A binder at this site on the Streptococcus XerD-like tyrosine recombinase faced a mixed chemical problem. The target's loops presented charged side chains and open backbone groups that needed polar partners, right beside leucines and aromatic rings that favored a nonpolar covering.

Target sequence: MITYIEAFIASKTLSLNSQKAYQYDLQQFSQVVGERISQDKLSLYQNSLSAISPSAKKRKISTVNQFLYYLYQENHLSYYFRITDRTKIPTANKQDLALIDRDCFYQDTPLAAGQLIALLMLELGLTPSDLACIEVANLDLTFQVLRLQTAKGVRVLPLSHQLIPFLERQRNGKKRYLFEHQGQAFSRQWFFNQLKGFLESIGYKELTAQKLREQFILKEKSRGKSIMELSQFLGLKSPATLEKYYKS

Starting nanobody (VHH): EVQLLESGGGEVQPGGSLRLSCAASGFTVSDYYMSWYRQAPGKQREWVSTIYSSGLTFYAESVKGRFTISRDNAKNTLYLQMSSLRAEDTAVYYCAASTPGTLALAIRRGRGVDYWGQGTLVTVKP

In silico complex, binder last:
Amino acid sequence: MITYIEAFIASKTLSLNSQKAYQYDLQQFSQVVGERISQDKLSLYQNSLSAISPSAKKRKISTVNQFLYYLYQENHLSYYFRITDRTKIPTANKQDLALIDRDCFYQDTPLAAGQLIALLMLELGLTPSDLACIEVANLDLTFQVLRLQTAKGVRVLPLSHQLIPFLERQRNGKKRYLFEHQGQAFSRQWFFNQLKGFLESIGYKELTAQKLREQFILKEKSRGKSIMELSQFLGLKSPATLEKYYKS
Amino acid sequence: EVQLLESGGGEVQPGGSLRLSCAASGFTVSDYYMSWYRQAPGKQREWVSTIYSSGLTFYAESVKGRFTISRDNAKNTLYLQMSSLRAEDTAVYYCAASTPGTLALAIRRGRGVDYWGQGTLVTVKP
Repeated sequence: MITYIEAFIASKTLSLNSQKAYQYDLQQFSQVVGERISQDKLSLYQNSLSAISPSAKKRKISTVNQFLYYLYQENHLSYYFRITDRTKIPTANKQDLALIDRDCFYQDTPLAAGQLIALLMLELGLTPSDLACIEVANLDLTFQVLRLQTAKGVRVLPLSHQLIPFLERQRNGKKRYLFEHQGQAFSRQWFFNQLKGFLESIGYKELTAQKLREQFILKEKSRGKSIMELSQFLGLKSPATLEKYYKS
Repeated sequence: EVQLLESGGGEVQPGGSLRLSCAASGFTVSDYYMSWYRQAPGKQREWVSTIYSSGLTFYAESVKGRFTISRDNAKNTLYLQMSSLRAEDTAVYYCAASTPGTLALAIRRGRGVDYWGQGTLVTVKP
């Protein structure tokens, strides 16, 4: 454990006082968990902090969570662990996250825009903000790639063979954006309305953009994608929002 | 009850190939670190390779490029494909399982192993 602590602190740009504080905090943490981390041991560590101020507790937990992320990122752990806020446990039931049948999403429809929006969310995990950023020049349907430029950076996304005809139907070489209204991307409300209309037409009135993104996450996990690989694919700053799907 | 049962050992000429198998029962191999260790005559047991629950694989420098660890989740079985075998690869090979919360350095040092197999002998003729 000490070797990993030293390497982690060296990987950070920290003042000498901060380095000493991190070293002390992580040595205390290592005394509780040893060479084997578990949720029970993380709970023991968190409980050992009950007598200190809320601000000091928050700082120590932040340091430990940064270290746990480092251990996973550097492949010193096969599983991602994190100390979470104990005030509320999410009420989402893991068993309610079953994969849906996708075949009905590909059936012929007059609701072409809503269909493509749903397929992009389902196959690529894209958000309405991501969809608004898709530029026609950045679609390569021959090599089956989308170069997506957003505020989150640039992501290169593979396109399935099944998705190509739907993209070709929507693509207009005279326009900048795949989904364009009068030289500008459509509003977020427009994407929501198109999606809702299509989902209702195929009998999925209760599906949402969030649930389609969850379906993408579940599918990629079932294909063996690590939490880190999927976090990078989705353009997330950290894997925190994916933890509920990878926690058994 | 947990069992790890190795098979596939035997004699082989230098430069030859063998595939070791480890059939697991009483737990799911994809939930654990699954590892191979080996012990040559008169030497300490040493780490050979590990496959993470995530599917990532790691190798000791002495075997990198020659050995391939894999698993078949449907058969609950771990494999070690050995190629370009050398006399120094002669050892008893052990299958091992560790919980995913175990630090990688502990596994490489032979600590934090929850379950051991009985071993299978690989002999590379001089």

All structures and outcomes here were computed, and none was measured. Numbering runs sequentially along each chain and follows no antibody scheme.

The starting design was the first baseline, meaning the best design so far. Its CDR3 laid G101, L103 and A104 against the target's backbone, while its R111 and D114 formed salt bridges with target E35 and R36, respectively. CDR1 and CDR2 met target N75 and S78.

The first variant, V113D in CDR3, came out far behind in the prediction. Binder V113 had made no lasting contact with the target, and the variant could not be placed reliably, so the contacts did not explain the loss. The valine may have supported the loop's shape in a way that a charged aspartate could not.

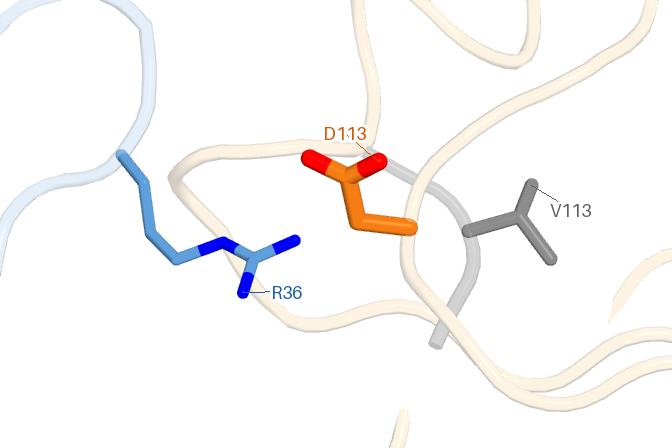
V113D is overlaid on the baseline pose near target R36, with the old side chain in gray, the new one in orange and the target in blue. Throughout, dashed lines are the polar contacts of just the one model drawn; some don't hold up in repeat predictions, and the text doesn't count them.

With G101P/L103F in CDR3, predicted affinity fell sharply. Binder G101 had shared a backbone hydrogen bond with target I37, while L103 had nestled among target M1, Y4, E35, L71 and L77. No dependable complex emerged. Proline lacks an amide hydrogen and restricts the backbone, making it a plausible culprit, though this variant did not separate the edits.

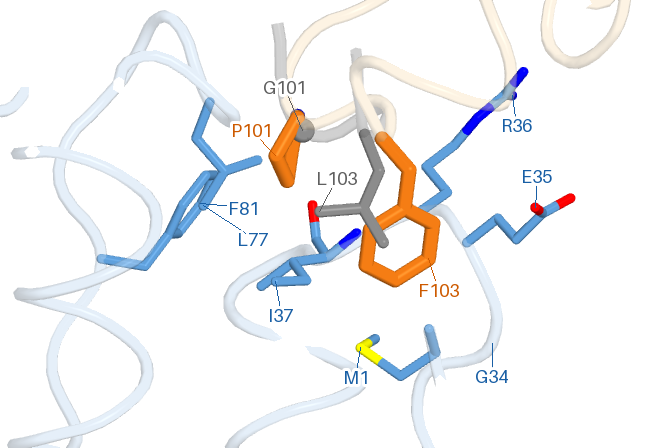
G101P/L103F is overlaid on the baseline pose among target M1, E35, I37 and L77.

G101P/L105A also landed far behind in the prediction. Besides changing the glycine, it shortened a CDR3 leucine that had rested against target Y4, and the binding mode became uncertain. The recurring proline strengthened the suspicion about position 101, but lost nonpolar surface at 105 could have contributed.

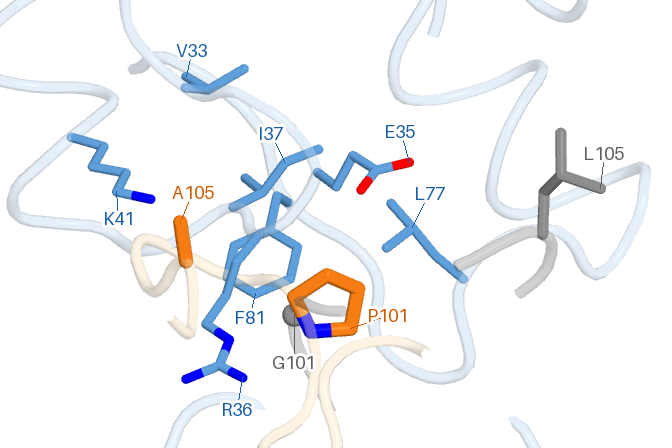
G101P/L105A is superimposed on the baseline pose beside target E35, R36, I37 and F81.

Predicted affinity was much lower for Y33D/L103G. In CDR1, Y33 had leaned on target S78 and hydrogen-bonded to its backbone, and the variant found no convincing placement. Aspartate is shorter and normally cannot donate a side-chain hydrogen bond, while glycine at 103 would leave the leucine's nonpolar niche empty. Either could have been costly.

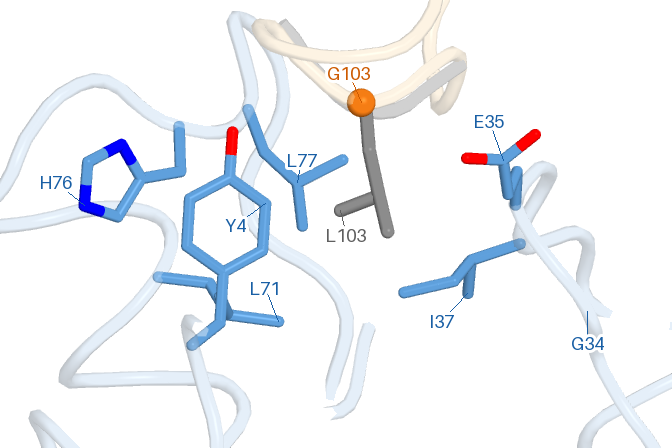
L103G is overlaid on the baseline pose with target Y4, E35, L71 and L77.

The CDR3 pair L103Y/L105V sent predicted affinity steeply down. Both leucines had touched target Y4, and the new complex was too uncertain to read. Tyrosine may have pushed a hydroxyl into largely nonpolar surroundings, or the shorter, beta-branched valine may have fitted poorly against target Y4.

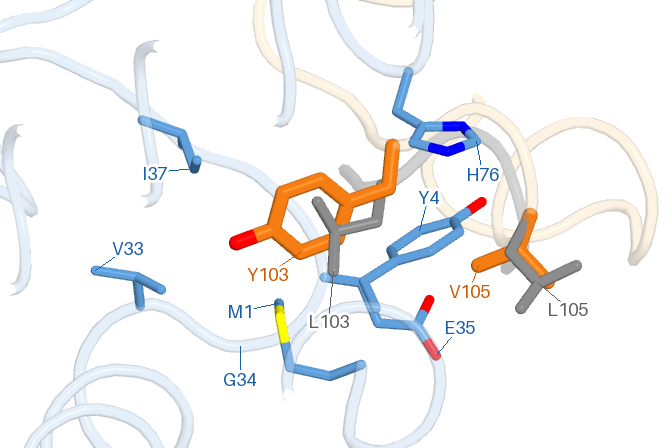
L103Y/L105V appears with target M1, Y4, E35 and I37.

Y52L/P100F, spanning CDR2 and CDR3, came out well behind in the prediction. Binder Y52 had hydrogen-bonded to the backbone of target N75 and lain against N75 and S78, while binder P100 had touched target Y79. Leucine cannot make that hydrogen bond, and a rigid phenyl ring might have crowded position 100. Without a trustworthy pose, neither explanation could be singled out.

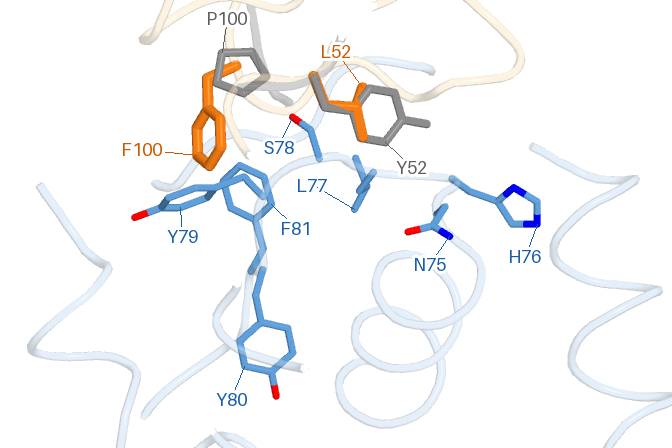
Y52L/P100F is superimposed on the baseline pose along target N75, S78, Y79 and F81.

For Y33F/S54D, in CDR1 and CDR2, predicted affinity was far lower. Phenylalanine kept the ring at 33 but lacked the hydroxyl for bonding to the backbone of target S78. Binder S54 had held no consistent contact, and the variant had no settled pose. The missing hydroxyl was a reasonable suspect, as was the added negative charge.

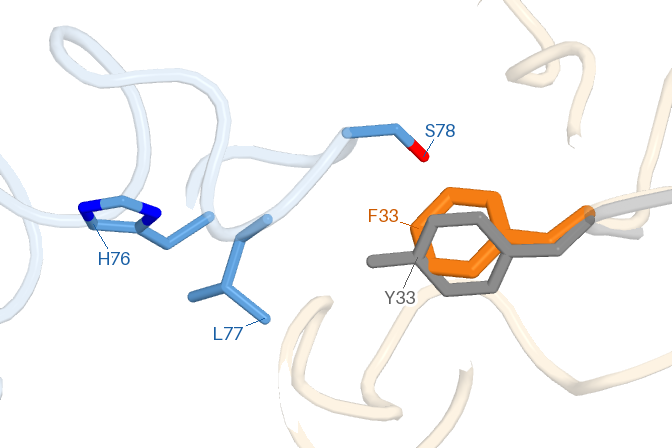
Y33F is shown beside target H76, L77 and S78.

T102F, alone in CDR3, lowered predicted affinity. The threonine had hydrogen-bonded to target R36, and the phenylalanine variant could not be positioned with confidence. A large nonpolar ring probably suited this charged stretch of the target less well than a small polar group did.

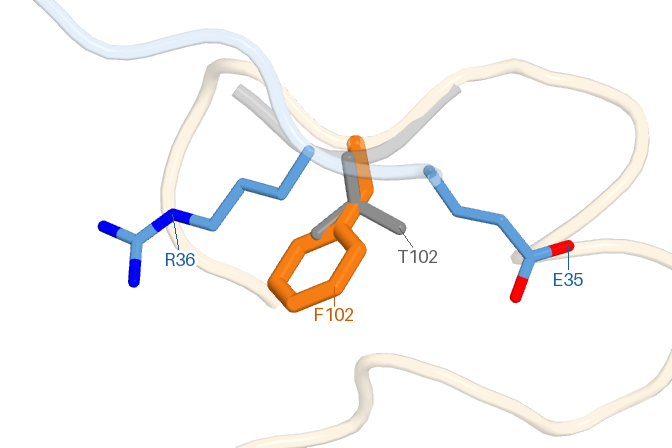
T102F is shown next to target E35 and R36.

With Y33N/P100I, predicted affinity rose greatly, and this variant became the baseline. Binder N33 hydrogen-bonded to target S78, replacing the tyrosine's packing and its bond to that residue's backbone. Binder I100 kept the contact with target Y79, reached F81 as well, and made a hydrogen bond from its own backbone to target S78. Replacing proline frees an amide hydrogen, and isoleucine offers a branched nonpolar surface to aromatic rings, which may explain the gain. Neither edit was tested alone, however. The improvement came even though binder Y52 stopped packing against target N75 and binder L103 lost target L71.

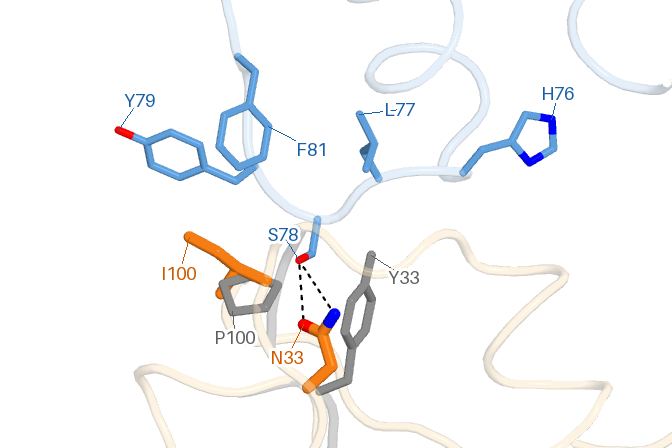
Y33N/P100I appears with target S78, Y79 and F81.

On that baseline, G101T/L105Y in CDR3 came out behind in the prediction. Binder T101 kept the backbone bond to target I37 and pressed against I37 and S38. Binder Y105 retained the contacts with target Y4 and added M1 and E35. Packing increased elsewhere too, but the hydrogen bonds from binder I100 to target S78 and from binder T102 to target R36 disappeared. The larger side chains may have shifted the loop, gaining surface contact at the expense of polar geometry.

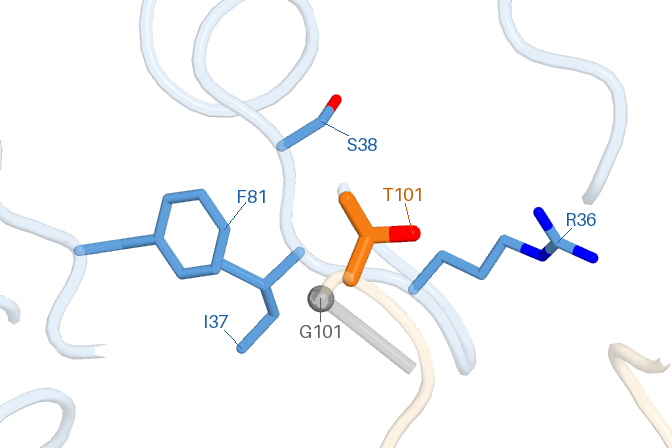
G101T is shown near target R36, I37, S38 and F81, with the old binder overlaid on the new pose.

L103F by itself left predicted affinity about level, so the baseline kept its leucine. The ring preserved the leucine's contacts and also reached target V33, R36, I37 and L71, while CDR2 gained some packing. In exchange, binder I100 lost target F81 and binder T102 lost its bond to target R36. The niche apparently accepted a larger nonpolar group without net benefit. This also pointed toward proline as the trouble in G101P/L103F, although the baseline had since changed.

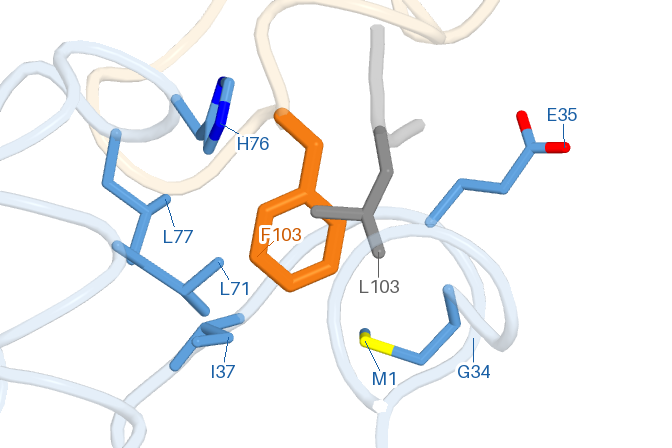
L103F is shown among target M1, E35, I37, L71 and L77.

A104Y/D114Y, both in CDR3, brought a large fall in predicted affinity. Binder A104 had sat against target H76, bonded backbone to backbone, and binder D114 had paired with target R36. No credible pose remained. Tyrosine might have been too large at 104 and could not supply the negative charge at 114, but the two effects were not separable.

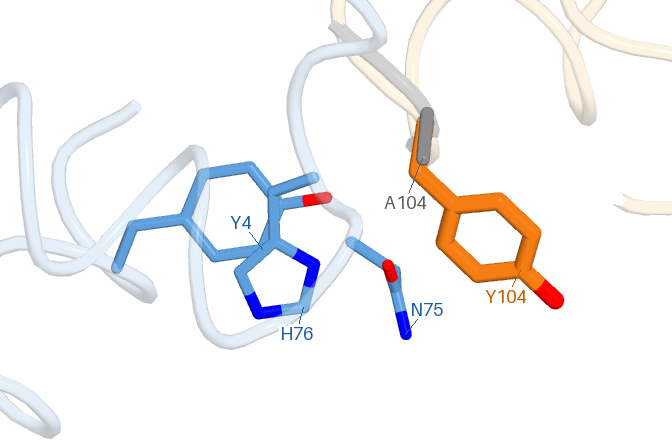
A104Y is overlaid on the baseline pose near target Y4, N75 and H76.

T99S in CDR3 came out ahead in the prediction and was carried into the baseline. The threonine had hydrogen-bonded to target R36, and serine kept that bond while also settling against the arginine. Binder Y52 regained its packing against target N75. Dropping a methyl group while retaining the hydroxyl plausibly allowed a closer fit.

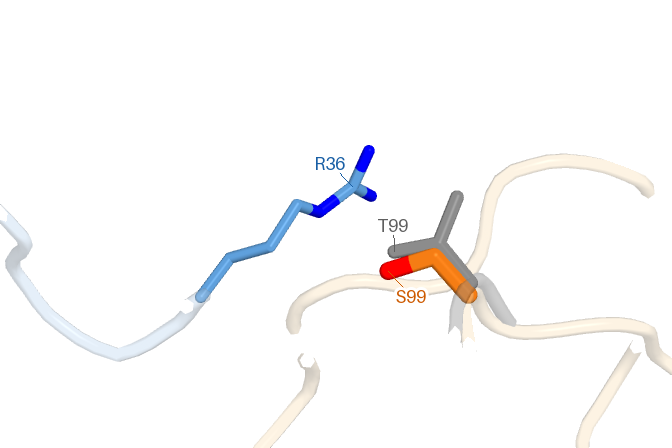
T99S is shown beside target R36, with the old binder superimposed on the new pose.

Against this baseline, S54A/G101K had much lower predicted affinity. In CDR2, S54 had only grazed target S78 and E229, and alanine made no persistent contact. Binder K101 kept the backbone bond to target I37 and lay against Y79 and F81, while binder I100 gained a backbone bond with target Y79. These contacts did not account for the drop. Burying a charge or losing glycine's flexibility might have mattered, though S54A could not be excluded.

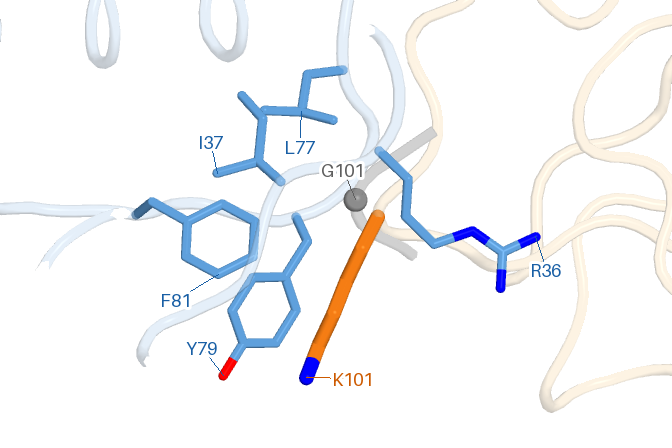
G101K appears with target R36, I37, L77, Y79 and F81.

The best design overall was Y33N/T99S/P100I, which came out far ahead of the start in the prediction and had a confidently modelled interface.

Final sequence: EVQLLESGGGEVQPGGSLRLSCAASGFTVSDYNMSWYRQAPGKQREWVSTIYSSGLTFYAESVKGRFTISRDNAKNTLYLQMSSLRAEDTAVYYCAASSIGTLALAIRRGRGVDYWGQGTLVTVKP

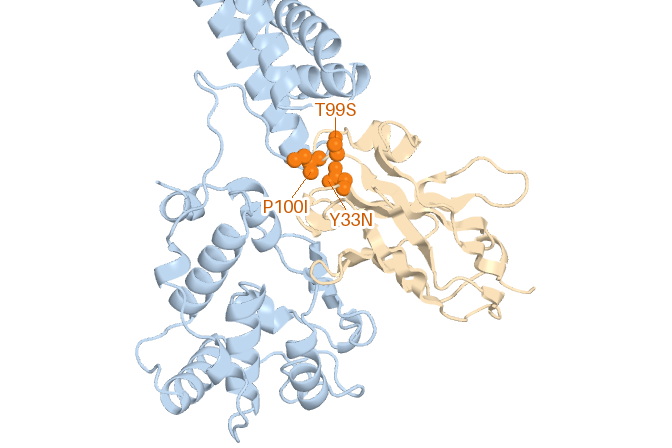
The whole final complex is shown with the target in pale blue, the binder in pale orange and the side chains of Y33N/T99S/P100I as orange spheres.

Taken together, the predictions favored a CDR3 that paired with the backbone of target I37, E35 and H76 through binder positions 101, 103 and 104. Glycine at 101 and alanine at 104 were never bettered. Nonpolar side chains covered the neighboring surface: isoleucine at 100 against target Y79 and F81, leucine or phenylalanine at 103 near target M1, Y4 and L77, and leucine at 105 on target Y4. The favored polar partners were asparagine at 33 for target S78, tyrosine at 52 for target N75, serine at 99 and aspartate at 114 for target R36, and arginine at 111 for target E35.

The predictions disfavored aspartate at binder position 113 and phenylalanine at 102, each tested alone. With less certainty, because the edits came in pairs, they also argued against replacing the binder's G101, putting glycine or tyrosine at 103, enlarging A104 or removing the charge at 114. Extra contacts alone were a poor guide to predicted affinity.